# Nanobody variants against an archaeal 16S rRNA aminocarboxypropyltransferase

Target, 16S rRNA aminocarboxypropyltransferase: MLPKKYSGIPRKLPPLLAGNPVNYSKINKLTTVEALASAAFILGNKELCSDLLAKFNWGHTFLELNENLLNDYQSAQSEDDVNSIITEYGYKKE

Starting nanobody, numbered sequentially along the chain: EVQLVESGGGLVQPGGSLRLSCAASGFTISEYAHSWVRQAPGKGLEWIGEIRIDGGTLYNPSLKSLVTISRDNSKNTLYLQMNSLRAEDTATYYCTAAEYGGGIGYDGVLYWGQGTTVTVSS

Folding the sequences together gives this model.
């Protein structure tokens, strides 16, 4: 089940590494399916995340690249927590 | 003020075709990546495919031969063409807009429409 729709309220996805072959390992160069799966994971729906990515043979690569980030983002309780995670990993937006 | 509104859903017979529309307002569709997703009753979300800023497409491999995503920048509208419809294609269909897939300096924002329902039944 989709845990929450984002209609009418923009929701910023925190930095993640692409698993798709075009942008492999590049920060914030996700396909829309990677973005959707990440949102599902962060909101606690790991089953939906896995189902979305299972259609692609590179889907597991996305999860492997981002294992620690996704777990940390899912555990975050606030925007400040997410920003602390971003800083700890050394990422920043261009 | 950003809005995506899907339309064109309805009842269609198996084997039929249907074109769904996604009218965008408050932004220019050619500046974003867009996707179509669907959710069958009682099922999880299924990603259908995307169209990137440069016009390139990527599709769910299990649906690739059955669907085509396109856009008309002059009408600020996205389309999903579906052919050879089956009962399992019964779902609510949503379009999205995302800042991924070709732009520079992504913010990771994802917008959703309200959905349009397609029922495939005899």
């Amino acid at each position: 089940m989709l845990p929450k729709k984002y209609s009418g309220i923009p929701r910023k996805l925190p930095p993640l590494l692409a698993g798709n072959p075009v942008n492999y390992s590049k920060i914030n160069k996700l396909t829309t399916v990677e973005a959707l799966a990440s949102a599902a994971f962060i909101l606690g729906n790991k089953e939906l995340c896995s189902d979305l990515l299972a259609k692609f043979n590179w889907g597991h690569t996305f999860l492997e690249l981002n294992e620690n980030l996704l777990n940390d983002y899912q555990s975050a309780q606030s925007e400040d927590d997410v920003n602390s995670i971003i800083t700890e990993y050394g990422y920043k937006k261009e | 003020e950003v809005q995506l509104v899907e339309s064109g859903g309805g009842l269609v017979q198996p084997g039929g075709s249907l074109r769904l529309s996604c009218a965008a307002s408050g932004f220019t569709i050619s500046e974003y990546a867009h996707s179509w997703v669907r959710q069958a009753p009682g099922k999880g979300l299924e990603w259908i495919g995307e169209i990137r800023i440069d016009g390139g497409t990527l599709y769910n491999p299990s649906l690739k031969s059955l669907v085509t995503i396109s856009r008309d920048n002059s009408k600020n509208t996205l389309y999903l063409q579906m052919n050879s419809l089956r009962a399992e294609d019964t779902a609510t269909y949503y379009c999205t807009a995302a800042e991924y897939g070709g732009g520079i300096g992504y913010d990771g924002v994802l917008y959703w429409g309200q959905g349009t329902t397609v029922t495939v039944s005899s």

All structures and binding changes described here are computational predictions, not experimental observations.

## CDR3 and CDR2 near target Asn28 and Thr32

The first variant changes binder Ala98 to Gly and Tyr106 to Arg, and predicted binding is weaker. In the starting design, Ala98 grazes target Thr32 and Tyr106 rests against target Asn28. The variant cannot be placed reliably, so its contacts offer no explanation.

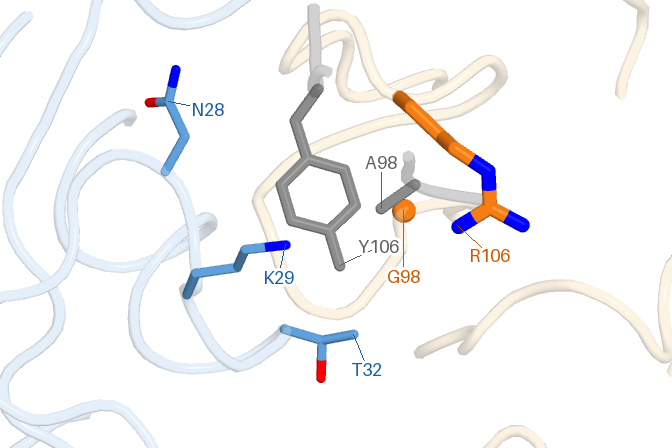
Tyr106 to Arg and Ala98 to Gly near target Asn28, Lys29 and Thr32, with old side chains gray, new ones orange and target residues blue. The close-ups each come from a single predicted structure, whose polar contacts are dashed; only those that persist from model to model count as bonds in the text.

Changing Glu50 to Thr and Tyr100 to Ser in the starting design makes predicted binding much weaker. Glu50 originally hydrogen-bonds to the backbone and side chain of target Thr32, while Tyr100 covers target Leu30 and Ala35. The shorter replacements may not reach, though no dependable structure emerges.

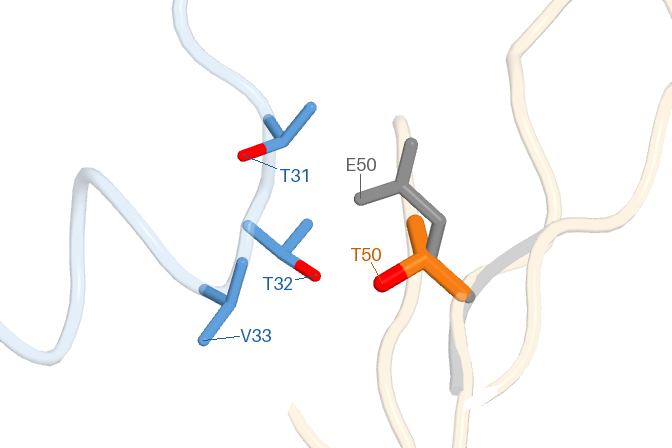
Glu50 to Thr, overlaid on the earlier pose beside target Thr31, Thr32 and Val33.

With Ala98 to Leu, Ile104 to Pro and Asp107 to Trp, all in CDR3, predicted binding is much stronger. Asp107 only skims the target, whereas Trp107 lies against target Lys12, Leu13, Pro14, Glu79, Val82 and Ile86 and hydrogen-bonds to Asn83. An indole suits such a largely nonpolar patch with a polar partner. Leu98 meets target Thr32 and Ala35, and Pro104 gains target Ile27 and Tyr91.

The binder also shifts, adding backbone hydrogen bonds from Gly105 to target Lys92 and from Leu110 to target Arg11. No change can be credited alone, and all three carry forward in the best design so far.

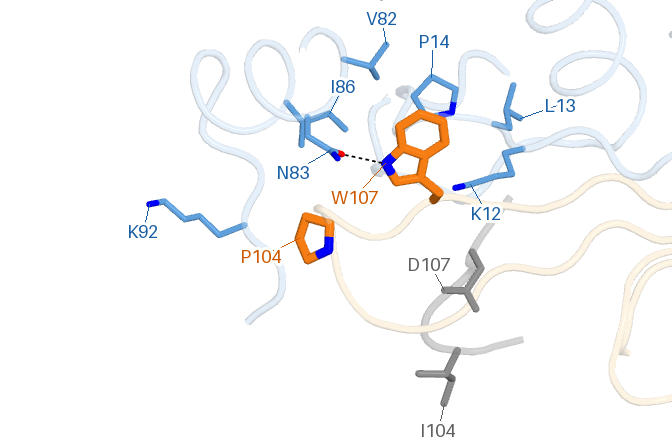
Asp107 to Trp and Ile104 to Pro, with target Lys12, Pro14, Asn83, Ile86 and Lys92.

Glu50 to Thr with Gly105 to Tyr gives much weaker predicted binding, and the model finds no trustworthy arrangement. Shortening Glu50 may cost its bonds to target Thr32, while a ring at 105 may disturb the backbone pairing with target Lys92.

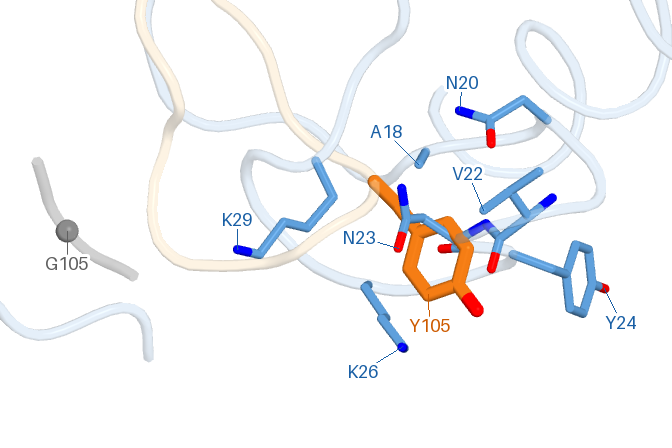
Gly105 to Tyr, overlaid on the earlier pose, with target Asn20, Tyr24 and Lys26.

## CDR3 around target Leu13

The next variant combines Gly105 to Phe, Gly108 to Phe and Tyr111 to Ile. Predicted binding is much weaker. Both new rings find target surface, but the binder moves: Pro104 leaves target Ile27 and Tyr91, and Trp107 leaves target Ile86. Ile111 hardly reaches target Pro10, which the tyrosine covered. The added bulk may displace better contacts than it makes.

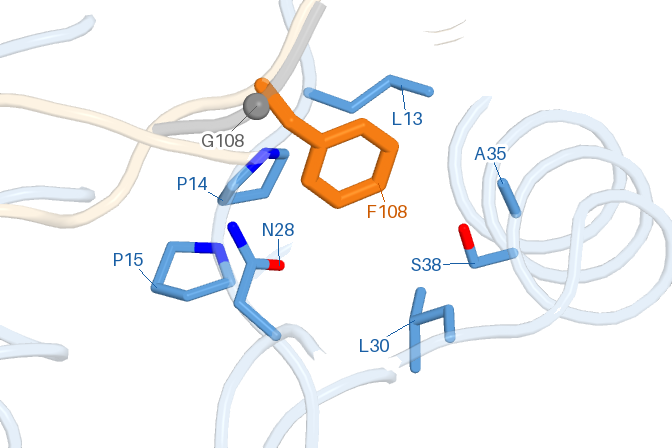
Gly108 to Phe among target Leu13, Pro14, Leu30 and Ala35.

After Tyr100 to His and Gly108 to Asn, predicted binding is stronger. His100 trades tyrosine's packing against target Asn28 and Leu30 for contact with Lys29 and a hydrogen bond to the Leu30 backbone. Asn108 keeps the backbone pairing with target Leu13 and adds side-chain bonds to that backbone and to Asn28. Compact polar groups plausibly suit these exposed bonding partners.

Elsewhere, binder Gly103 bonds to target Asn28 and binder Gly113 to target Gly8, while the Gly105 bond disappears. Both changes join the best design so far.

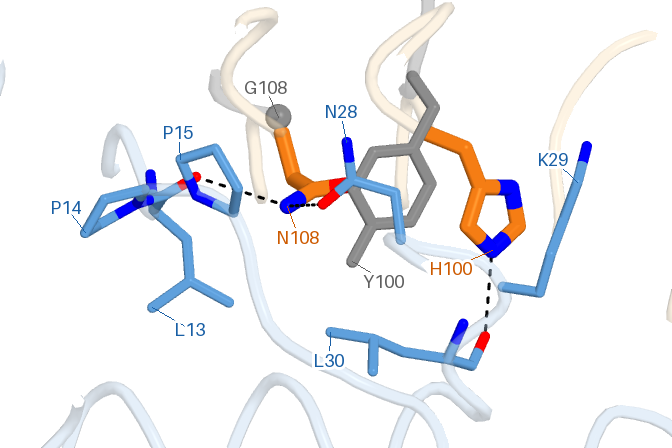
Gly108 to Asn and Tyr100 to His beside target Leu13, Asn28, Lys29 and Leu30.

Tyr32 to Leu in CDR1, Gly103 to Lys and Trp107 to Phe together leave predicted binding much weaker. Phe107 retains most of the nonpolar patch but loses target Glu79 and the bond to Asn83. Lys103 gives up the backbone bond to target Asn28, so either loss could matter. Binder position 32 has no lasting contact in either form.

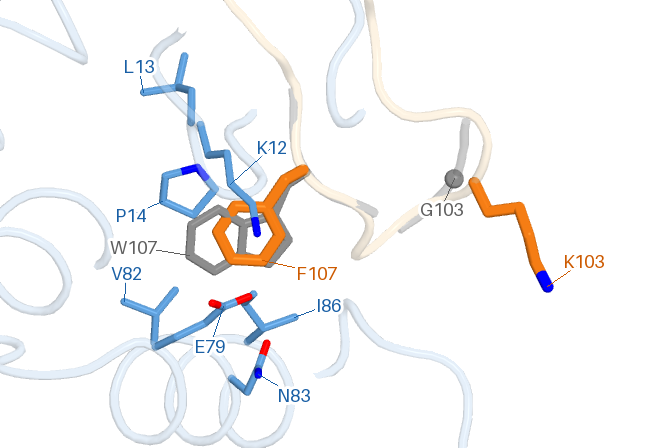
Trp107 to Phe and Gly103 to Lys, with target Pro14, Glu79, Val82 and Asn83.

For Tyr106 to Gly plus Val109 to Ile, predicted binding is weaker. Gly106 preserves the backbone bond to target Asn28 but has no ring to lay against Lys93. Ile109 remains peripheral, and binder Gly103, Pro104 and Tyr111 lose contacts, perhaps because glycine loosens the loop.

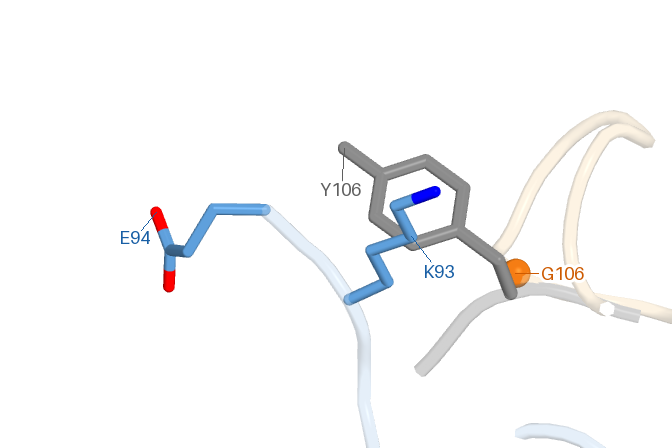
Tyr106 to Gly beside target Lys93 and Glu94.

## CDR1 and the middle of CDR3

Changing Ser35 to Leu and Gly101 to Arg yields much weaker predicted binding. Ser35, in CDR1, sits against target Thr32, and Gly101 brushes target Asn28. Larger residues may crowd these spots, but the variant's placement is too uncertain to tell.

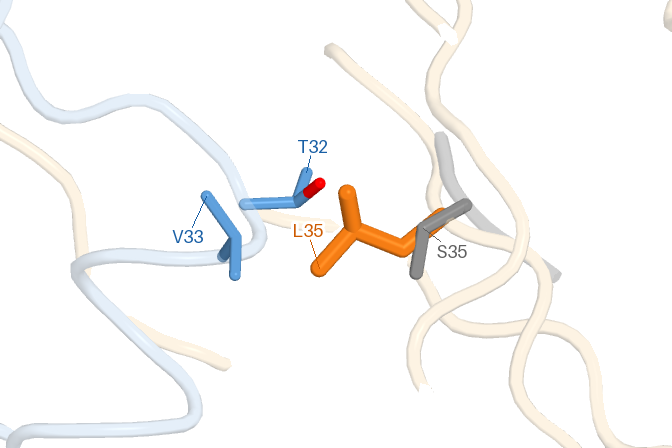
Ser35 to Leu, overlaid on the earlier pose near target Thr32 and Val33.

With Pro104 to Gly, Trp107 to Phe and Asn108 to Ser, predicted binding is again much weaker. Each replacement gives something up: Gly104 loses target Ile27 and Tyr91, Phe107 cannot hydrogen-bond to target Asn83, and Ser108 keeps only its backbone pairing with target Leu13.

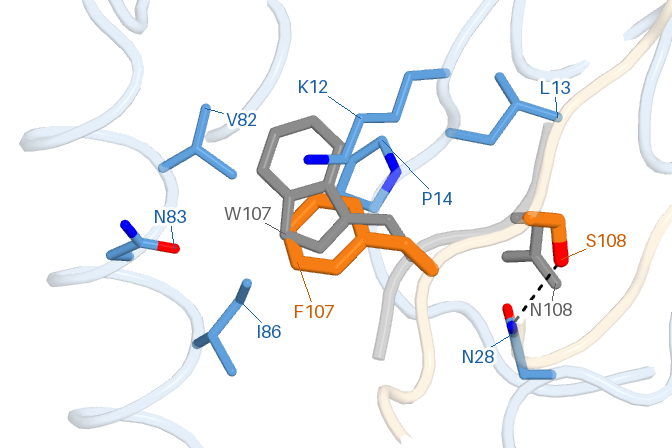
Trp107 to Phe and Asn108 to Ser near target Leu13, Asn28 and Asn83.

Trp107 to Ala and Asn108 to Met make predicted binding weaker. Alanine nearly vacates the tryptophan's patch. Methionine loses asparagine's side-chain bonds but lies along target Leu13, Pro15, Asn28 and Leu30. That packing may partly compensate, since the setback is smaller than in the Phe107 variants.

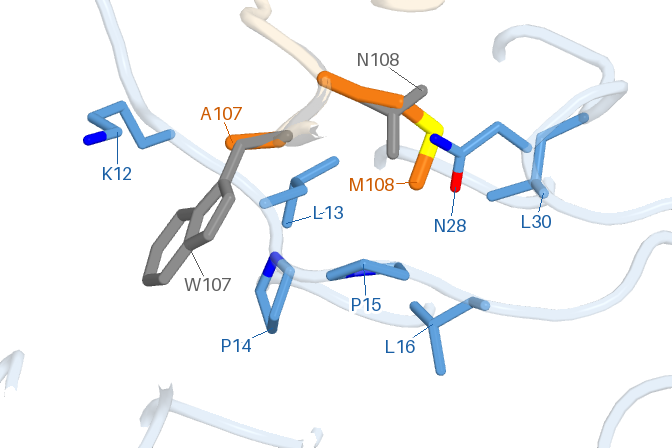
Asn108 to Met and Trp107 to Ala among target Leu13, Pro15, Asn28 and Leu30.

## The flanks of CDR3 and neighboring loops

A variant carrying Leu98 to Asp, Val109 to Pro and Tyr111 to Val has much weaker predicted binding. Asp98 loses target Leu30 and Ala35, a nonpolar surface probably ill suited to a charge. Val111 no longer reaches target Pro10, and Pro109 may distort the backbone. The binder shifts, pulling Ser35 off target Thr32.

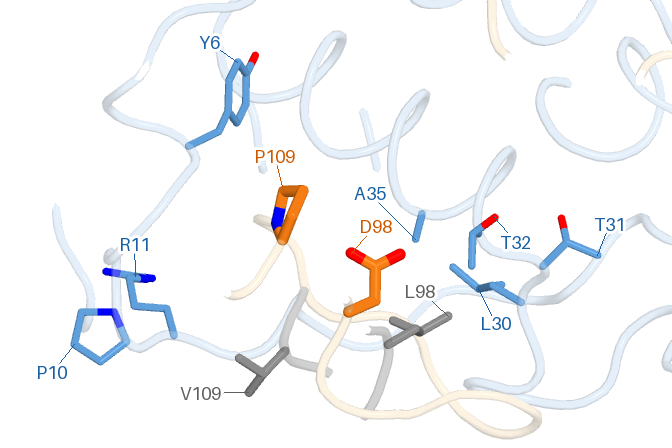
Leu98 to Asp and Val109 to Pro, with target Tyr6, Pro10, Leu30 and Thr32.

Next come Glu50 to Ser, Gly101 to Gln and Leu110 to Asp. Predicted binding is much weaker, and no convincing complex forms in the model. Serine may be too short to bond with target Thr32, and aspartate would put a charge where leucine touches target Leu36.

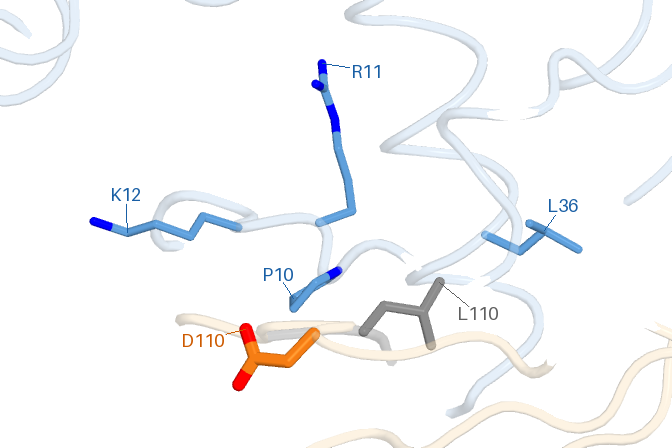
Leu110 to Asp, overlaid on the earlier pose near target Arg11 and Leu36.

Pairing Tyr106 to Gly with Val109 to Tyr leaves predicted binding weaker. Tyr109 gains contact with target Lys12, apparently too little to offset losing the ring against target Lys93 and the framework contacts with target Ser7 and Gly8.

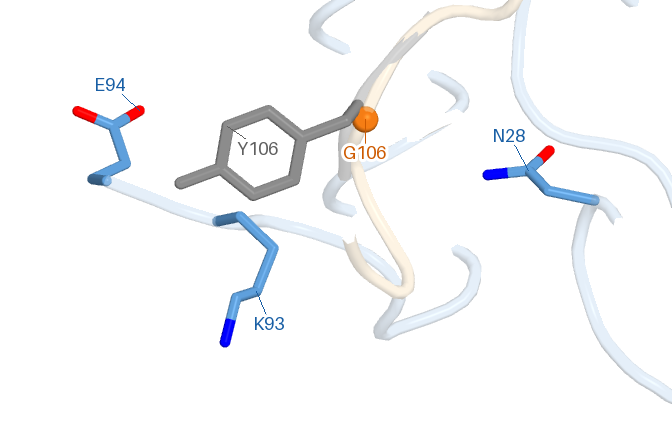
Tyr106 to Gly near target Asn28, Lys93 and Glu94.

With Tyr106 to His and Leu110 to Gln, predicted binding is essentially unchanged. Histidine keeps both the backbone bond to target Asn28 and the contact with Lys93, suggesting that another ring can serve. Gln110 still pairs with the target Arg11 backbone and touches Ala35 instead of Leu36. Neither change is carried forward.

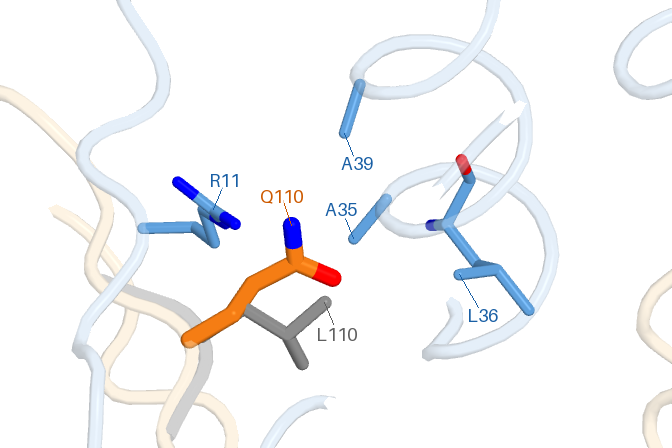
Leu110 to Gln beside target Arg11, Ala35 and Leu36.

Leu98 to Ile, Gly103 to Ile and Trp107 to Tyr produce much weaker predicted binding. Tyr107 retains the bond to target Asn83 and most of the patch, so that bond alone does not protect the design. Ile98 makes only glancing contact where leucine fitted closely, and Ile103 loses the bond to target Asn28. Branching near the backbone may suit neither site.

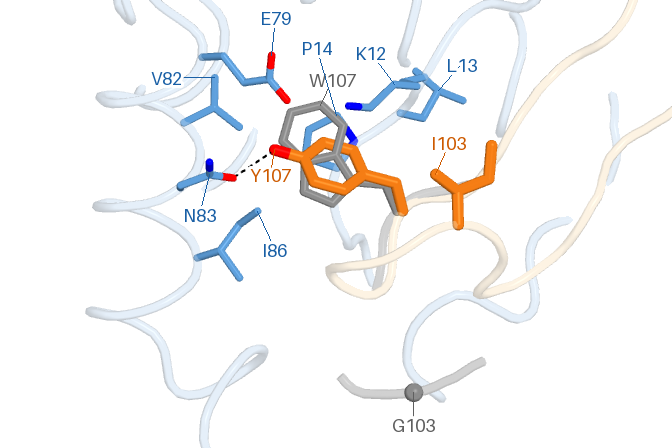
Trp107 to Tyr and Gly103 to Ile, with target Pro14, Glu79, Asn83 and Ile86.

Changing His34 to Met in CDR1, Asn108 to Asp and Val109 to Ile gives weaker predicted binding. Asp108 still bonds to target Asn28 but loses the side-chain bond to the Leu13 backbone, consistent with its lack of an amide donor. Met34 loses a faint contact with target Thr32, while Ile109 settles against target Pro10.

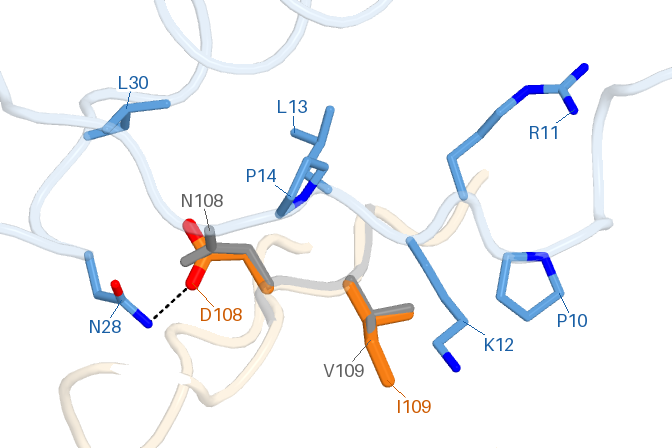
Asn108 to Asp and Val109 to Ile near target Pro10, Leu13 and Asn28.

After His100 to Val and Tyr106 to Val, predicted binding is much weaker. Val100 loses target Lys29 and cannot reproduce histidine's bond to the Leu30 backbone. Val106 keeps its backbone bond but falls short of target Lys93.

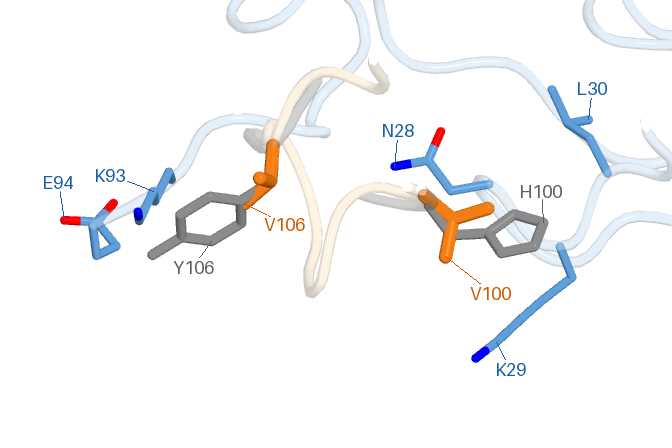
Tyr106 to Val and His100 to Val, with target Lys29, Leu30 and Lys93.

Ile53 to Thr in CDR2, together with Tyr106 to Gly, makes predicted binding weaker. Binder position 53 stays clear of the target either way. The likelier cause is the missing ring against target Lys93, along with the lost bond from Gly103 to target Asn28.

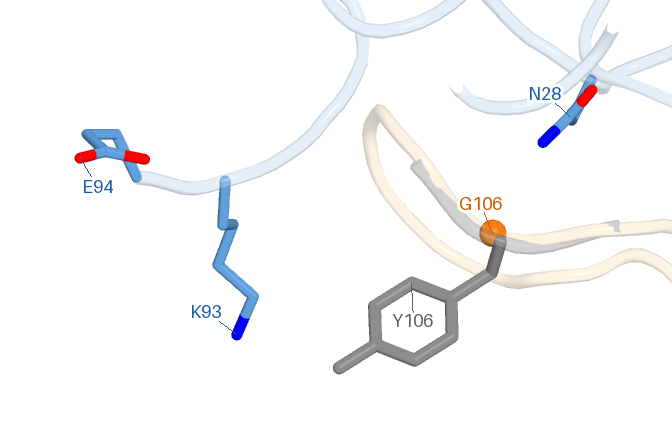
Tyr106 to Gly alongside target Asn28, Lys93 and Glu94.

## The whole interface

The best design overall carries Ala98 to Leu, Tyr100 to His, Ile104 to Pro, Asp107 to Trp and Gly108 to Asn. Its predicted binding is much stronger than the starting design's, and its interface is modelled with confidence.

Final sequence: EVQLVESGGGLVQPGGSLRLSCAASGFTISEYAHSWVRQAPGKGLEWIGEIRIDGGTLYNPSLKSLVTISRDNSKNTLYLQMNSLRAEDTATYYCTALEHGGGPGYWNVLYWGQGTTVTVSS

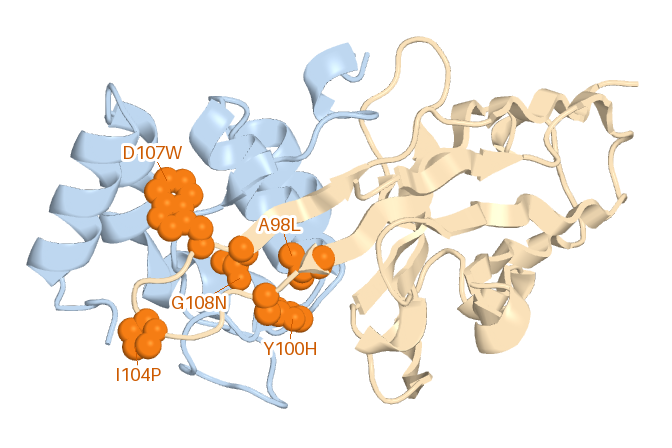
The final complex, with the target pale blue, the binder pale orange and side chains that differ from the start as orange spheres.

The predictions favor a CDR3 that combines fitted nonpolar packing with hydrogen bonds to the target backbone, although grouped changes make each residue's role an inference. For packing, they favor Trp107 in the patch around target Pro14 and Val82, Leu98 against target Leu30 and Ala35, Pro104 against target Ile27 and Tyr91, and rings at binder 106 and 111 for target Lys93 and Pro10. For hydrogen bonding, they favor His100 and Asn108 near target Leu30, Leu13 and Asn28, plus Glu50 in CDR2 reaching target Thr32. Framework Trp47 and Trp112 also make broad contact but remain untested.

The predictions argue against shortening binder Glu50, placing aspartate at 98, 108 or 110, or adding bulk at Ser35 and the glycines at 101, 103 and 105. Extra contact appears worthwhile only when the rest of the loop keeps its fit.